A binder for the toxin of the bacterial YafQ-DinJ toxin-antitoxin system faced a mixed chemical problem. The site combined aliphatic and aromatic side chains with amides and charges of both signs, so covering its greasy parts meant also accommodating polar groups that would otherwise be solvated by water.

Target sequence: MRTIRYTAQFKKDFKLAQRRGRNIKLFKEILTALANDQPLDVRYRDHALMGRYSGTRECHVQPDWLLIYRLTEEEVTLVRLGSHADLF

Starting nanobody: QVQLQESGGGLVQPGGSLRLSCAASGFTFSDIVMYWVRQAPEKGLEWVSTINLNGDRTYYKDSVKGRFTVSRDNAKNTLYLQMNSLKPEDAAQYYCAAIALDNGVIKFYRGQGTQVTVSS

Modelled complex:
Amino acid sequence: MRTIRYTAQFKKDFKLAQRRGRNIKLFKEILTALANDQPLDVRYRDHALMGRYSGTRECHVQPDWLLIYRLTEEEVTLVRLGSHADLF
Amino acid sequence: QVQLQESGGGLVQPGGSLRLSCAASGFTFSDIVMYWVRQAPEKGLEWVSTINLNGDRTYYKDSVKGRFTVSRDNAKNTLYLQMNSLKPEDAAQYYCAAIALDNGVIKFYRGQGTQVTVSS
């Protein structure tokens, strides 16, 4: 199992997602998978990022609602949560 | 006051079956992704199975796929694990667990566990 950590910016991103009425329940399934080293369902389109987010991965909670995260063997760091426009 | 309490563990022979239960309180149970983890002696916690909010998506570690079935009864606030064709390597302390969002903070909950022993 991995420890979940989050950045200060992720916490702000999460509050914004709640204010915008995003369905936070959908996010819980992804968190459970990442914490437990459970394979992510292919529907979440998980992939590595390059460029300014190099060393992170992105998955799609929904089509325009993205989680950017970093993995080690021991930790998941939640980096950003938002739309393409918010994050890029 | 979240509480998770496992039951249904015991001693079985190889090839036997057990059904574990997990009684949950202090959540809105239907809003929670639930999962099972286990810990064998000298090993870390190992993920076994996950079930989503309504039970329409289930996931299994490859080594238990086809032998274990996770289910939930949201009316009874209860999570289940049906374990068939048990093997010695399945012997472990089994825990039910959940991730919740509480005041914008991610929290993990795990019960005290129930022991499964498989020996001839």
């Amino acid at each position: 199992m991995r420890t979940i950590r989050y950045t200060a910016q992720f916490k702000k991103d999460f509050k914004l997602a709640q204010r915008r009425g995003r369905n936070i329940k959908l996010f819980k399934e992804i968190l459970t998978a990442l914490a437990n080293d459970q394979p992510l369902d292919v529907r979440y389109r998980d992939h590595a990022l390059m460029g300014r987010y190099s060393g992170t991965r992105e998955c799609h909670v929904q089509p325009d609602w993205l989680l950017i995260y970093r993995l080690t063997e021991e930790e998941v760091t939640l980096v950003r949560l938002g739309s393409h426009a918010d994050l890029f | 006051q979240v509480q998770l309490q496992e039951s249904g563990g015991g001693l079985v022979q190889p090839g036997g079956s057990l059904r574990l239960s997990c009684a949950a309180s202090g959540f809105t149970f239907s809003d929670i992704v639930m999962y099972w983890v286990r810990q064998a002696p000298e090993k870390g916690l190992e993920w076994v199975s996950t079930i989503n909010l309504n039970g329409d998506r289930t996931y299994y570690k490859d080594s238990v796929k086809g032998r274990f079935t996770v289910s939930r009864d949201n009316a009874k606030n209860t999570l289940y694990l049906q374990m068939n064709s048990l093997k010695p390597e399945d012997a472990a302390q089994y825990y039910c667990a959940a991730i919740a969002l509480d005041n914008g903070v991610i929290k993990f909950y795990r019960g005290q566990g129930t022991q499964v022993t498989v020996s001839s």

Nothing was measured in a laboratory: the structures were computed, and each effect was judged by how a prediction model rated the interface. Each variant was made from, and compared with, the best design so far, called the baseline. Residues were numbered sequentially along each chain, without an antibody numbering scheme.

## Variant 1: positions 57 and 105

The first variant changed the binder's arginine 57 to leucine and valine 105 to tyrosine. In CDR2, Arg57 had formed a salt bridge with target Glu29 while lying against the like-charged Arg43; in CDR3, Val105 had only grazed target Tyr6.

Predicted binding was reduced, and the starting design remained the baseline. Leu57 hardly reached Arg43, and Tyr105 still only grazed Tyr6. Losing the salt bridge probably cost more than relieving the repulsion gained, although neither mutation was tested alone.

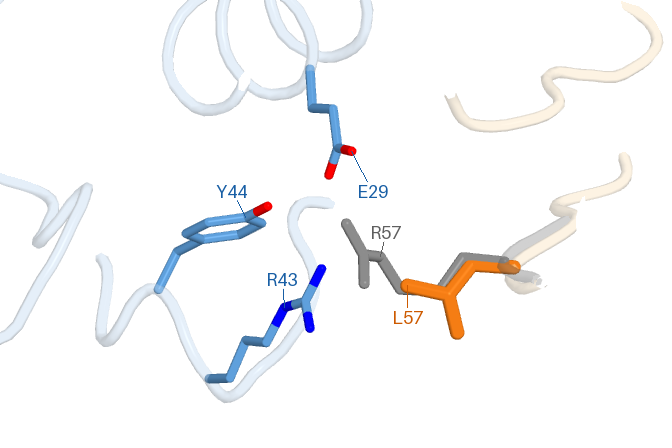
Arginine 57 to leucine near target Glu29, Arg43 and Tyr44, with the old side chain gray, the new one orange and target residues blue. Each close-up shows one of several predicted models, with close polar atoms joined by dashes; only those that persist from model to model count as bonds in the text.

## Variant 2: position 59

Mutating tyrosine 59 to threonine replaced a CDR2 residue that had rested on target Glu29, Gln38 and Asp41 and hydrogen-bonded to the carboxylates.

The variant ranked lower and was dropped. Thr59 made no lasting contact, and binder Thr50 lost its hydrogen bond to Gln38. Threonine kept a hydroxyl, but presumably on too short a side chain.

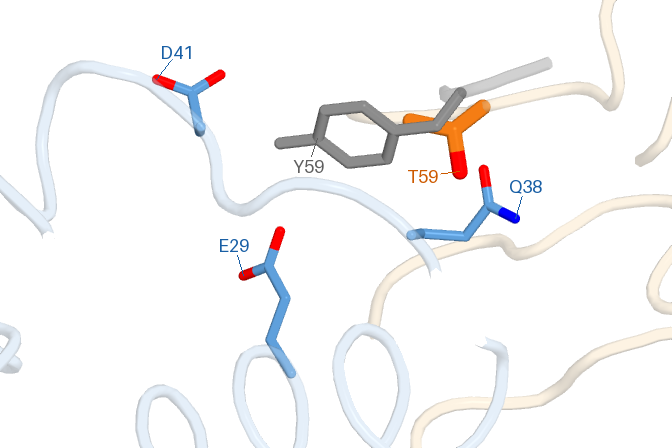
Tyrosine 59 to threonine, with target Glu29, Gln38 and Asp41.

## Variant 3: positions 33 and 101

Valine 33 to proline in CDR1 was paired with leucine 101 to phenylalanine in CDR3. Val33 had sat on the target's helical Lys28, Glu29 and Thr32, and Leu101 against its Phe14, Ile24 and Lys28.

Predicted binding was essentially unchanged, so neither was kept. Pro33 lost touch with Thr32, while Phe101 settled among target Phe10, Phe14, Phe27 and Leu31. The new aromatic packing may have been offset by losses elsewhere, including that of binder Phe108 against target Ala35.

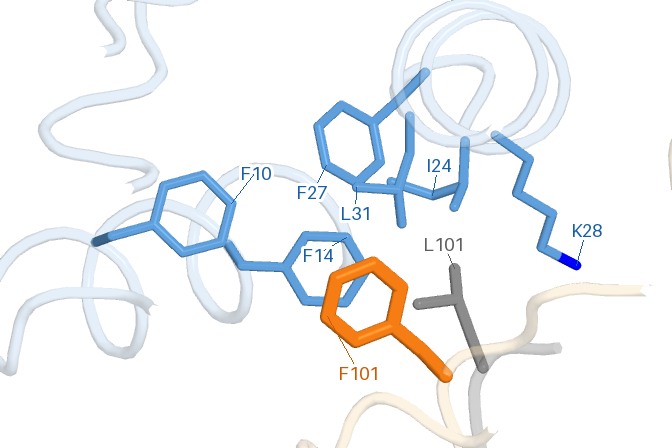
Leucine 101 to phenylalanine amid target Phe10, Phe14, Ile24, Phe27, Lys28 and Leu31.

## Variant 4: position 108

Next came phenylalanine 108 to arginine in CDR3, where the ring had leaned on target Ile4 and Ala35.

Predicted affinity rose, and this variant became the baseline. Arg108 hydrogen-bonded to target Asn36 and to the backbone of Arg2 and Ala35. Binder Ile99 and Ile106 took over the packing on Ile4, and framework Trp47 reached target Pro39. Backbone carbonyls accept hydrogen bonds that a phenyl ring cannot donate, which probably made arginine the better match.

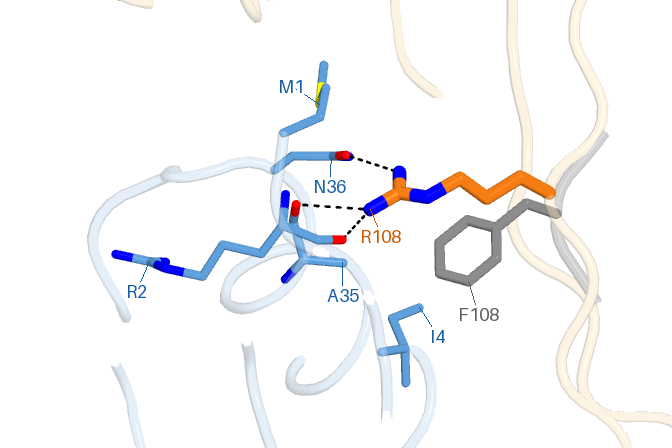
Phenylalanine 108 to arginine beside target Arg2, Ile4, Ala35 and Asn36.

## Variant 5: positions 53 and 99

This variant combined leucine 53 to aspartate in CDR2 with isoleucine 99 to tyrosine in CDR3. Leu53 had touched target Lys25, and Ile99 had covered target Ile4 and Leu31.

It scored below the baseline and was set aside. Asp53 gained a salt bridge with Lys25, and Tyr99 lay against target Ile4, Thr32 and Ala35, but binder Arg108 lost its hydrogen bonds. The bulky tyrosine may have displaced the arginine, though the aspartate could also have contributed.

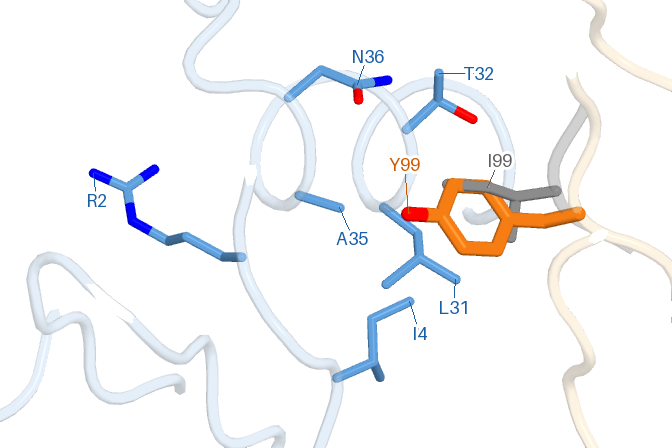
Isoleucine 99 to tyrosine, with target Ile4, Leu31, Thr32 and Ala35.

## Variant 6: position 33

Valine 33 to proline was now tried alone, at the contact with target Lys28, Glu29 and Thr32.

The variant ranked level with the baseline, and valine stayed. Proline covered the same residues, while binder Arg108 gained packing on target Ile4 and lost its bond to Asn36. Either compact, nonpolar residue apparently fitted against this helix.

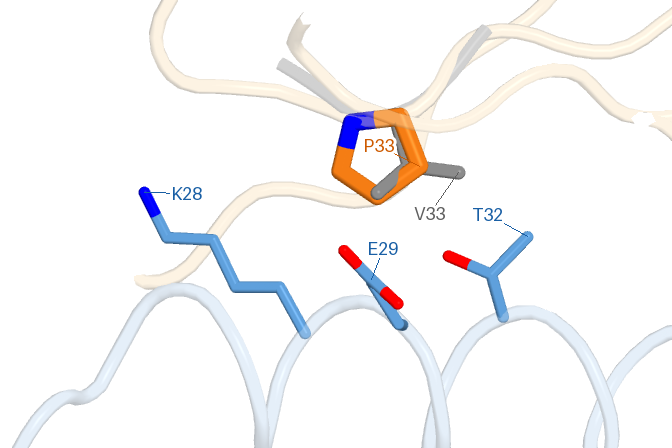
Valine 33 to proline against target Lys28, Glu29 and Thr32.

## Variant 7: position 54

The mutation of asparagine 54 to glutamate altered a CDR2 residue that had no persistent contact with the target.

Predicted affinity held steady, and the mutation was not retained. Glu54 did form a salt bridge with target Lys25. Ion pairs at the rim of an interface compete with water, which may explain why this one added so little.

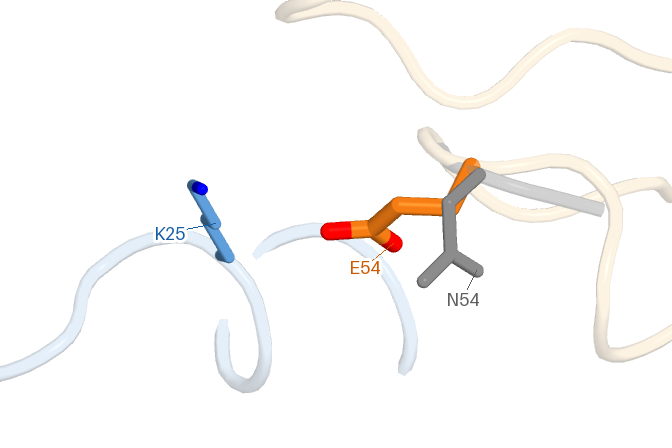
Asparagine 54 to glutamate near target Lys25.

## Variant 8: positions 101 and 104

Within CDR3, leucine 101 to methionine accompanied glycine 104 to tyrosine. In this baseline, Leu101 had touched target Phe14 and Phe27, and Gly104 had made a backbone hydrogen bond to target Tyr6.

The pair scored about the same as the baseline and was left behind. Met101 added target Leu31 to its contacts, while Tyr104 lay along target Tyr6, Lys11 and Lys15 without the backbone bond. Broader packing may simply have balanced that loss.

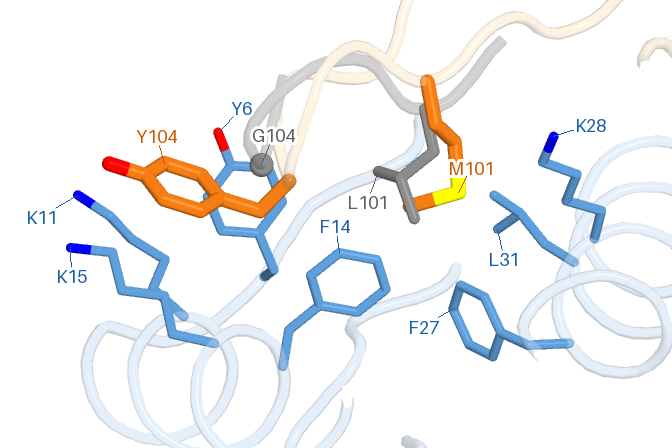
Leucine 101 to methionine and glycine 104 to tyrosine, with target Tyr6, Lys11, Phe14, Lys15, Phe27 and Leu31.

## Variant 9: position 56

Aspartate 56 to threonine removed a CDR2 charge that had no regular partner on the target.

Predicted binding was unchanged, as was the baseline. Thr56 found no partner either, suggesting that this position lay outside the working interface.

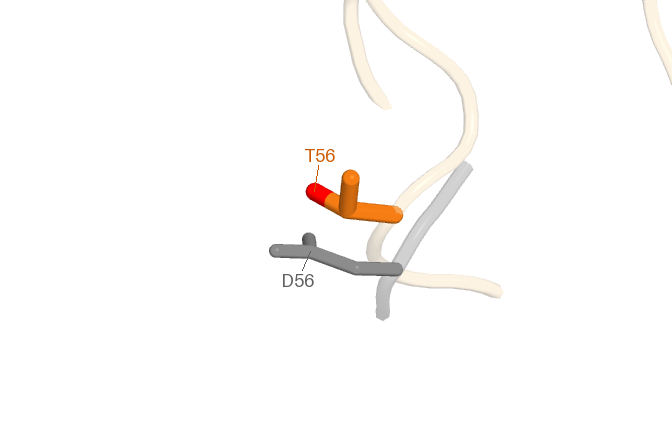
Aspartate 56 to threonine, with no target residue near enough to draw.

## Variant 10: position 35

At the end of CDR1, tyrosine 35 to lysine replaced a ring that had rested on target Thr32 and Asn36.

Predicted affinity fell sharply, and the variant was rejected. It could not be placed on the target with confidence, so no new contacts could be read. One plausible cause was the burial of a charge where a broad, neutral ring had fitted.

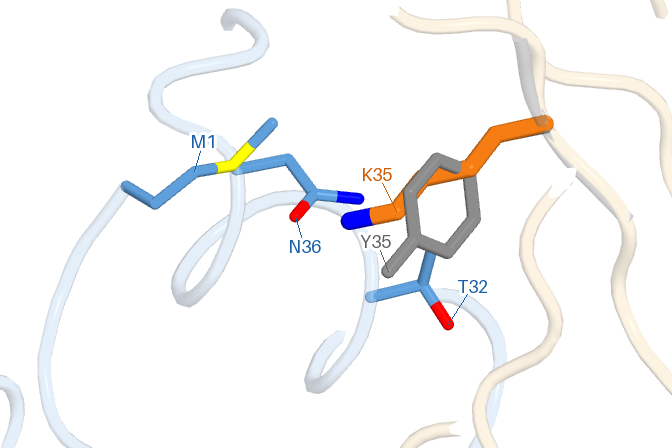
Tyrosine 35 to lysine, laid onto the earlier design's pose, near target Met1, Thr32 and Asn36.

## Variant 11: positions 33 and 35

Valine 33 to tyrosine came with tyrosine 35 to arginine. Between them, the original residues had covered Lys28, Glu29, Thr32 and Asn36 along the target helix.

This was a far poorer predicted binder and was discarded. Again, no reliable binding arrangement emerged. The result fitted an intolerance of positive charge at position 35, but crowding by Tyr33 could not be excluded.

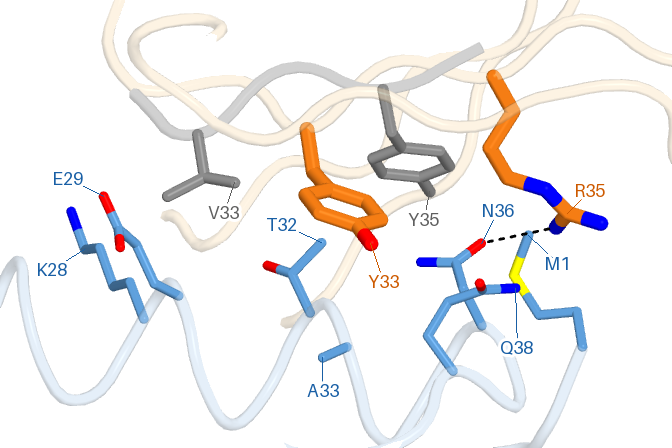
Valine 33 to tyrosine and tyrosine 35 to arginine, with target Lys28, Glu29, Thr32 and Asn36.

## Variant 12: position 59

Tyrosine 59 to lysine revisited the CDR2 ring, which in this baseline had packed against target Gln38 and Asp41 and hydrogen-bonded to the latter.

Predicted binding was reduced, so tyrosine stayed. Lys59 merely brushed target Pro39 and Asp41, forming no salt bridge. Binder Thr50 and Arg108 also lost their respective hydrogen bonds to target Gln38 and Asn36. Together with the threonine result, this suggested that the ring's shape and reach mattered more than a complementary charge.

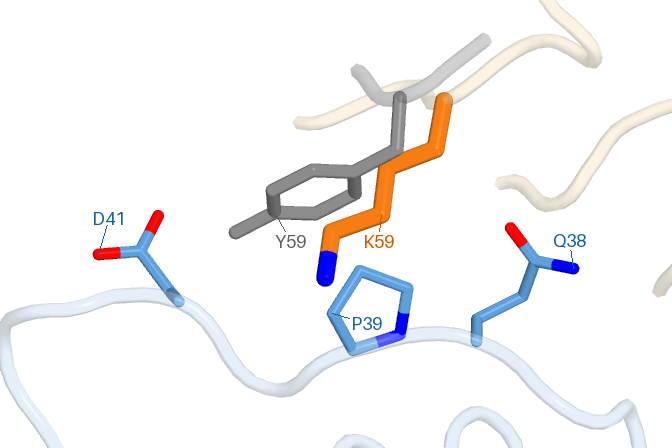
Tyrosine 59 to lysine beside target Gln38, Pro39 and Asp41.

## Variant 13: positions 31 and 106

Aspartate 31 to glutamate in CDR1 was joined by isoleucine 106 to threonine in CDR3. Asp31 had only skimmed target Lys28, whereas Ile106 had nestled against target Ile4, Tyr6 and Leu31.

The ranking hardly moved, and neither mutation was adopted. Glu31 made a backbone hydrogen bond to Lys28. Thr106 still touched Ile4 and Tyr6 and hydrogen-bonded to the latter, but both it and binder Ile99 lost Leu31. The polar gains may have compensated for the lost hydrophobic packing.

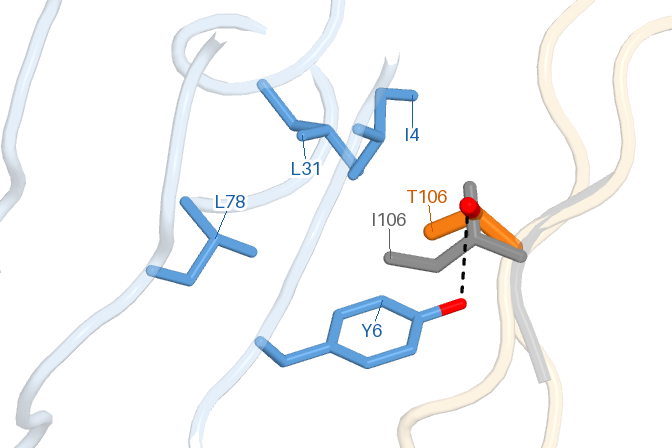
Isoleucine 106 to threonine, with target Ile4, Tyr6, Leu31 and Leu78.

## Variant 14: position 31

Aspartate 31 to histidine changed the same CDR1 residue, with its marginal contact to target Lys28.

The variant scored on a par with the baseline and was not carried forward. Like glutamate, histidine made a backbone hydrogen bond to Lys28, so side-chain identity seemed to matter little here.

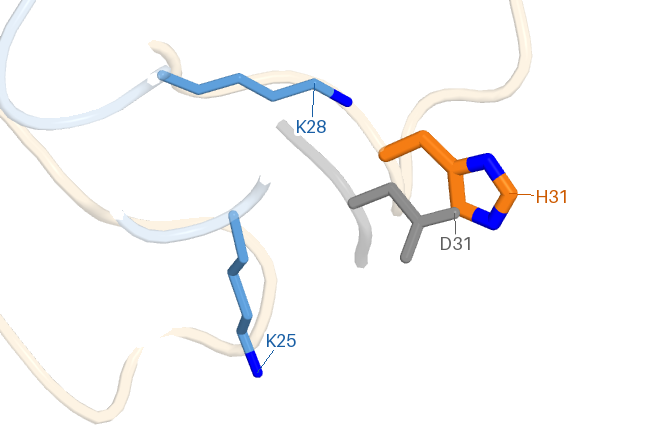
Aspartate 31 to histidine near target Lys25 and Lys28.

## Variant 15: positions 35 and 59

Tyrosine 35 to asparagine was combined with tyrosine 59 to lysine. The first ring had contacted target Thr32 and Asn36, and the second target Gln38 and Asp41.

The variant ranked lower, leaving the baseline in place. Asn35 hydrogen-bonded to Asn36 but lost the ring's packing, and Lys59 scarcely reached target Ala33 and Pro39. Because Lys59 alone had already reduced predicted binding, the asparagine's share was unclear. The drop was milder than with lysine or arginine at position 35, hinting that a neutral residue was easier to accommodate.

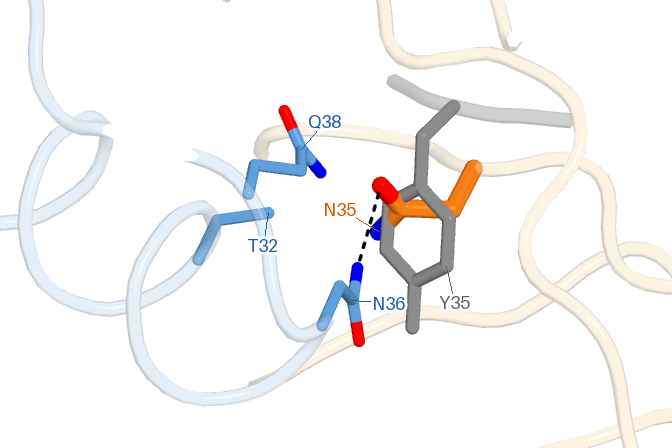
Tyrosine 35 to asparagine beside target Thr32, Asn36 and Gln38.

## Variant 16: positions 32 and 105

Isoleucine 32 to aspartate in CDR1 was paired with valine 105 to arginine in CDR3. Ile32 had made no stable target contact, and Val105 had only grazed target Tyr6.

Predicted binding was improved, and both mutations entered the baseline. Asp32 formed a salt bridge with target Lys28, and neighbouring binder Asp31 now lay against target Lys25, while Arg105 remained at the fringe of Tyr6. Some packing was lost elsewhere, including that of binder Leu45 on target Met1. Matching an acidic loop to the target's lysines was the likeliest explanation, although neither mutation was isolated.

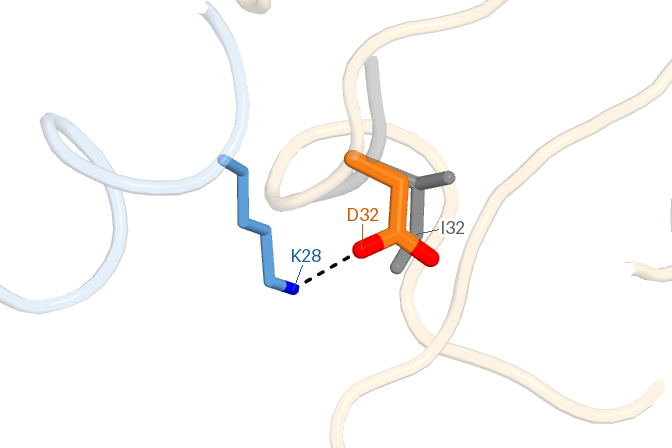
Isoleucine 32 to aspartate, with target Lys28.

## What the predictions favored

The best design was variant 16: QVQLQESGGGLVQPGGSLRLSCAASGFTFSDDVMYWVRQAPEKGLEWVSTINLNGDRTYYKDSVKGRFTVSRDNAKNTLYLQMNSLKPEDAAQYYCAAIALDNGRIKRYRGQGTQVTVSS

It carried isoleucine 32 to aspartate, valine 105 to arginine and phenylalanine 108 to arginine. It ranked far higher than the starting nanobody, and its interface was predicted with confidence.

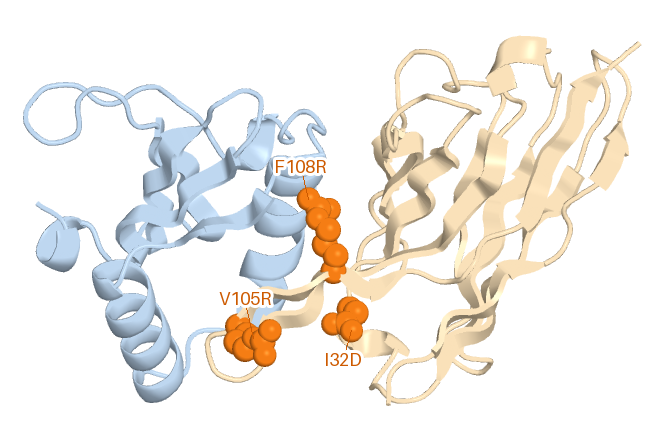
The final complex, with the target pale blue, the binder pale orange and side chains that differ from the start as orange spheres.

The predictions favored a binder with nonpolar side chains at positions 99, 101 and 106, covering target Ile4, Tyr6, Phe14, Phe27 and Leu31, beside an arginine at 108 that donated hydrogen bonds to the target's backbone and Asn36. They favored tyrosine at 35 against target Thr32 and Asn36, tyrosine at 59 against target Gln38 and Asp41, and a compact residue at 33. On the less certain evidence of paired mutations, they also favored aspartate at 32 facing target Lys28 and arginine at 57 facing target Glu29.

Binder positions 31, 54 and 56 tolerated the mutations tried, as did 101, 104 and 106 in paired variants, so an extra contact did not by itself raise predicted affinity. The changes to avoid were a positive charge at 35 above all, loss of the ring at 59, and probably a bulky residue at 99 that disturbed the hydrogen bonds of Arg108.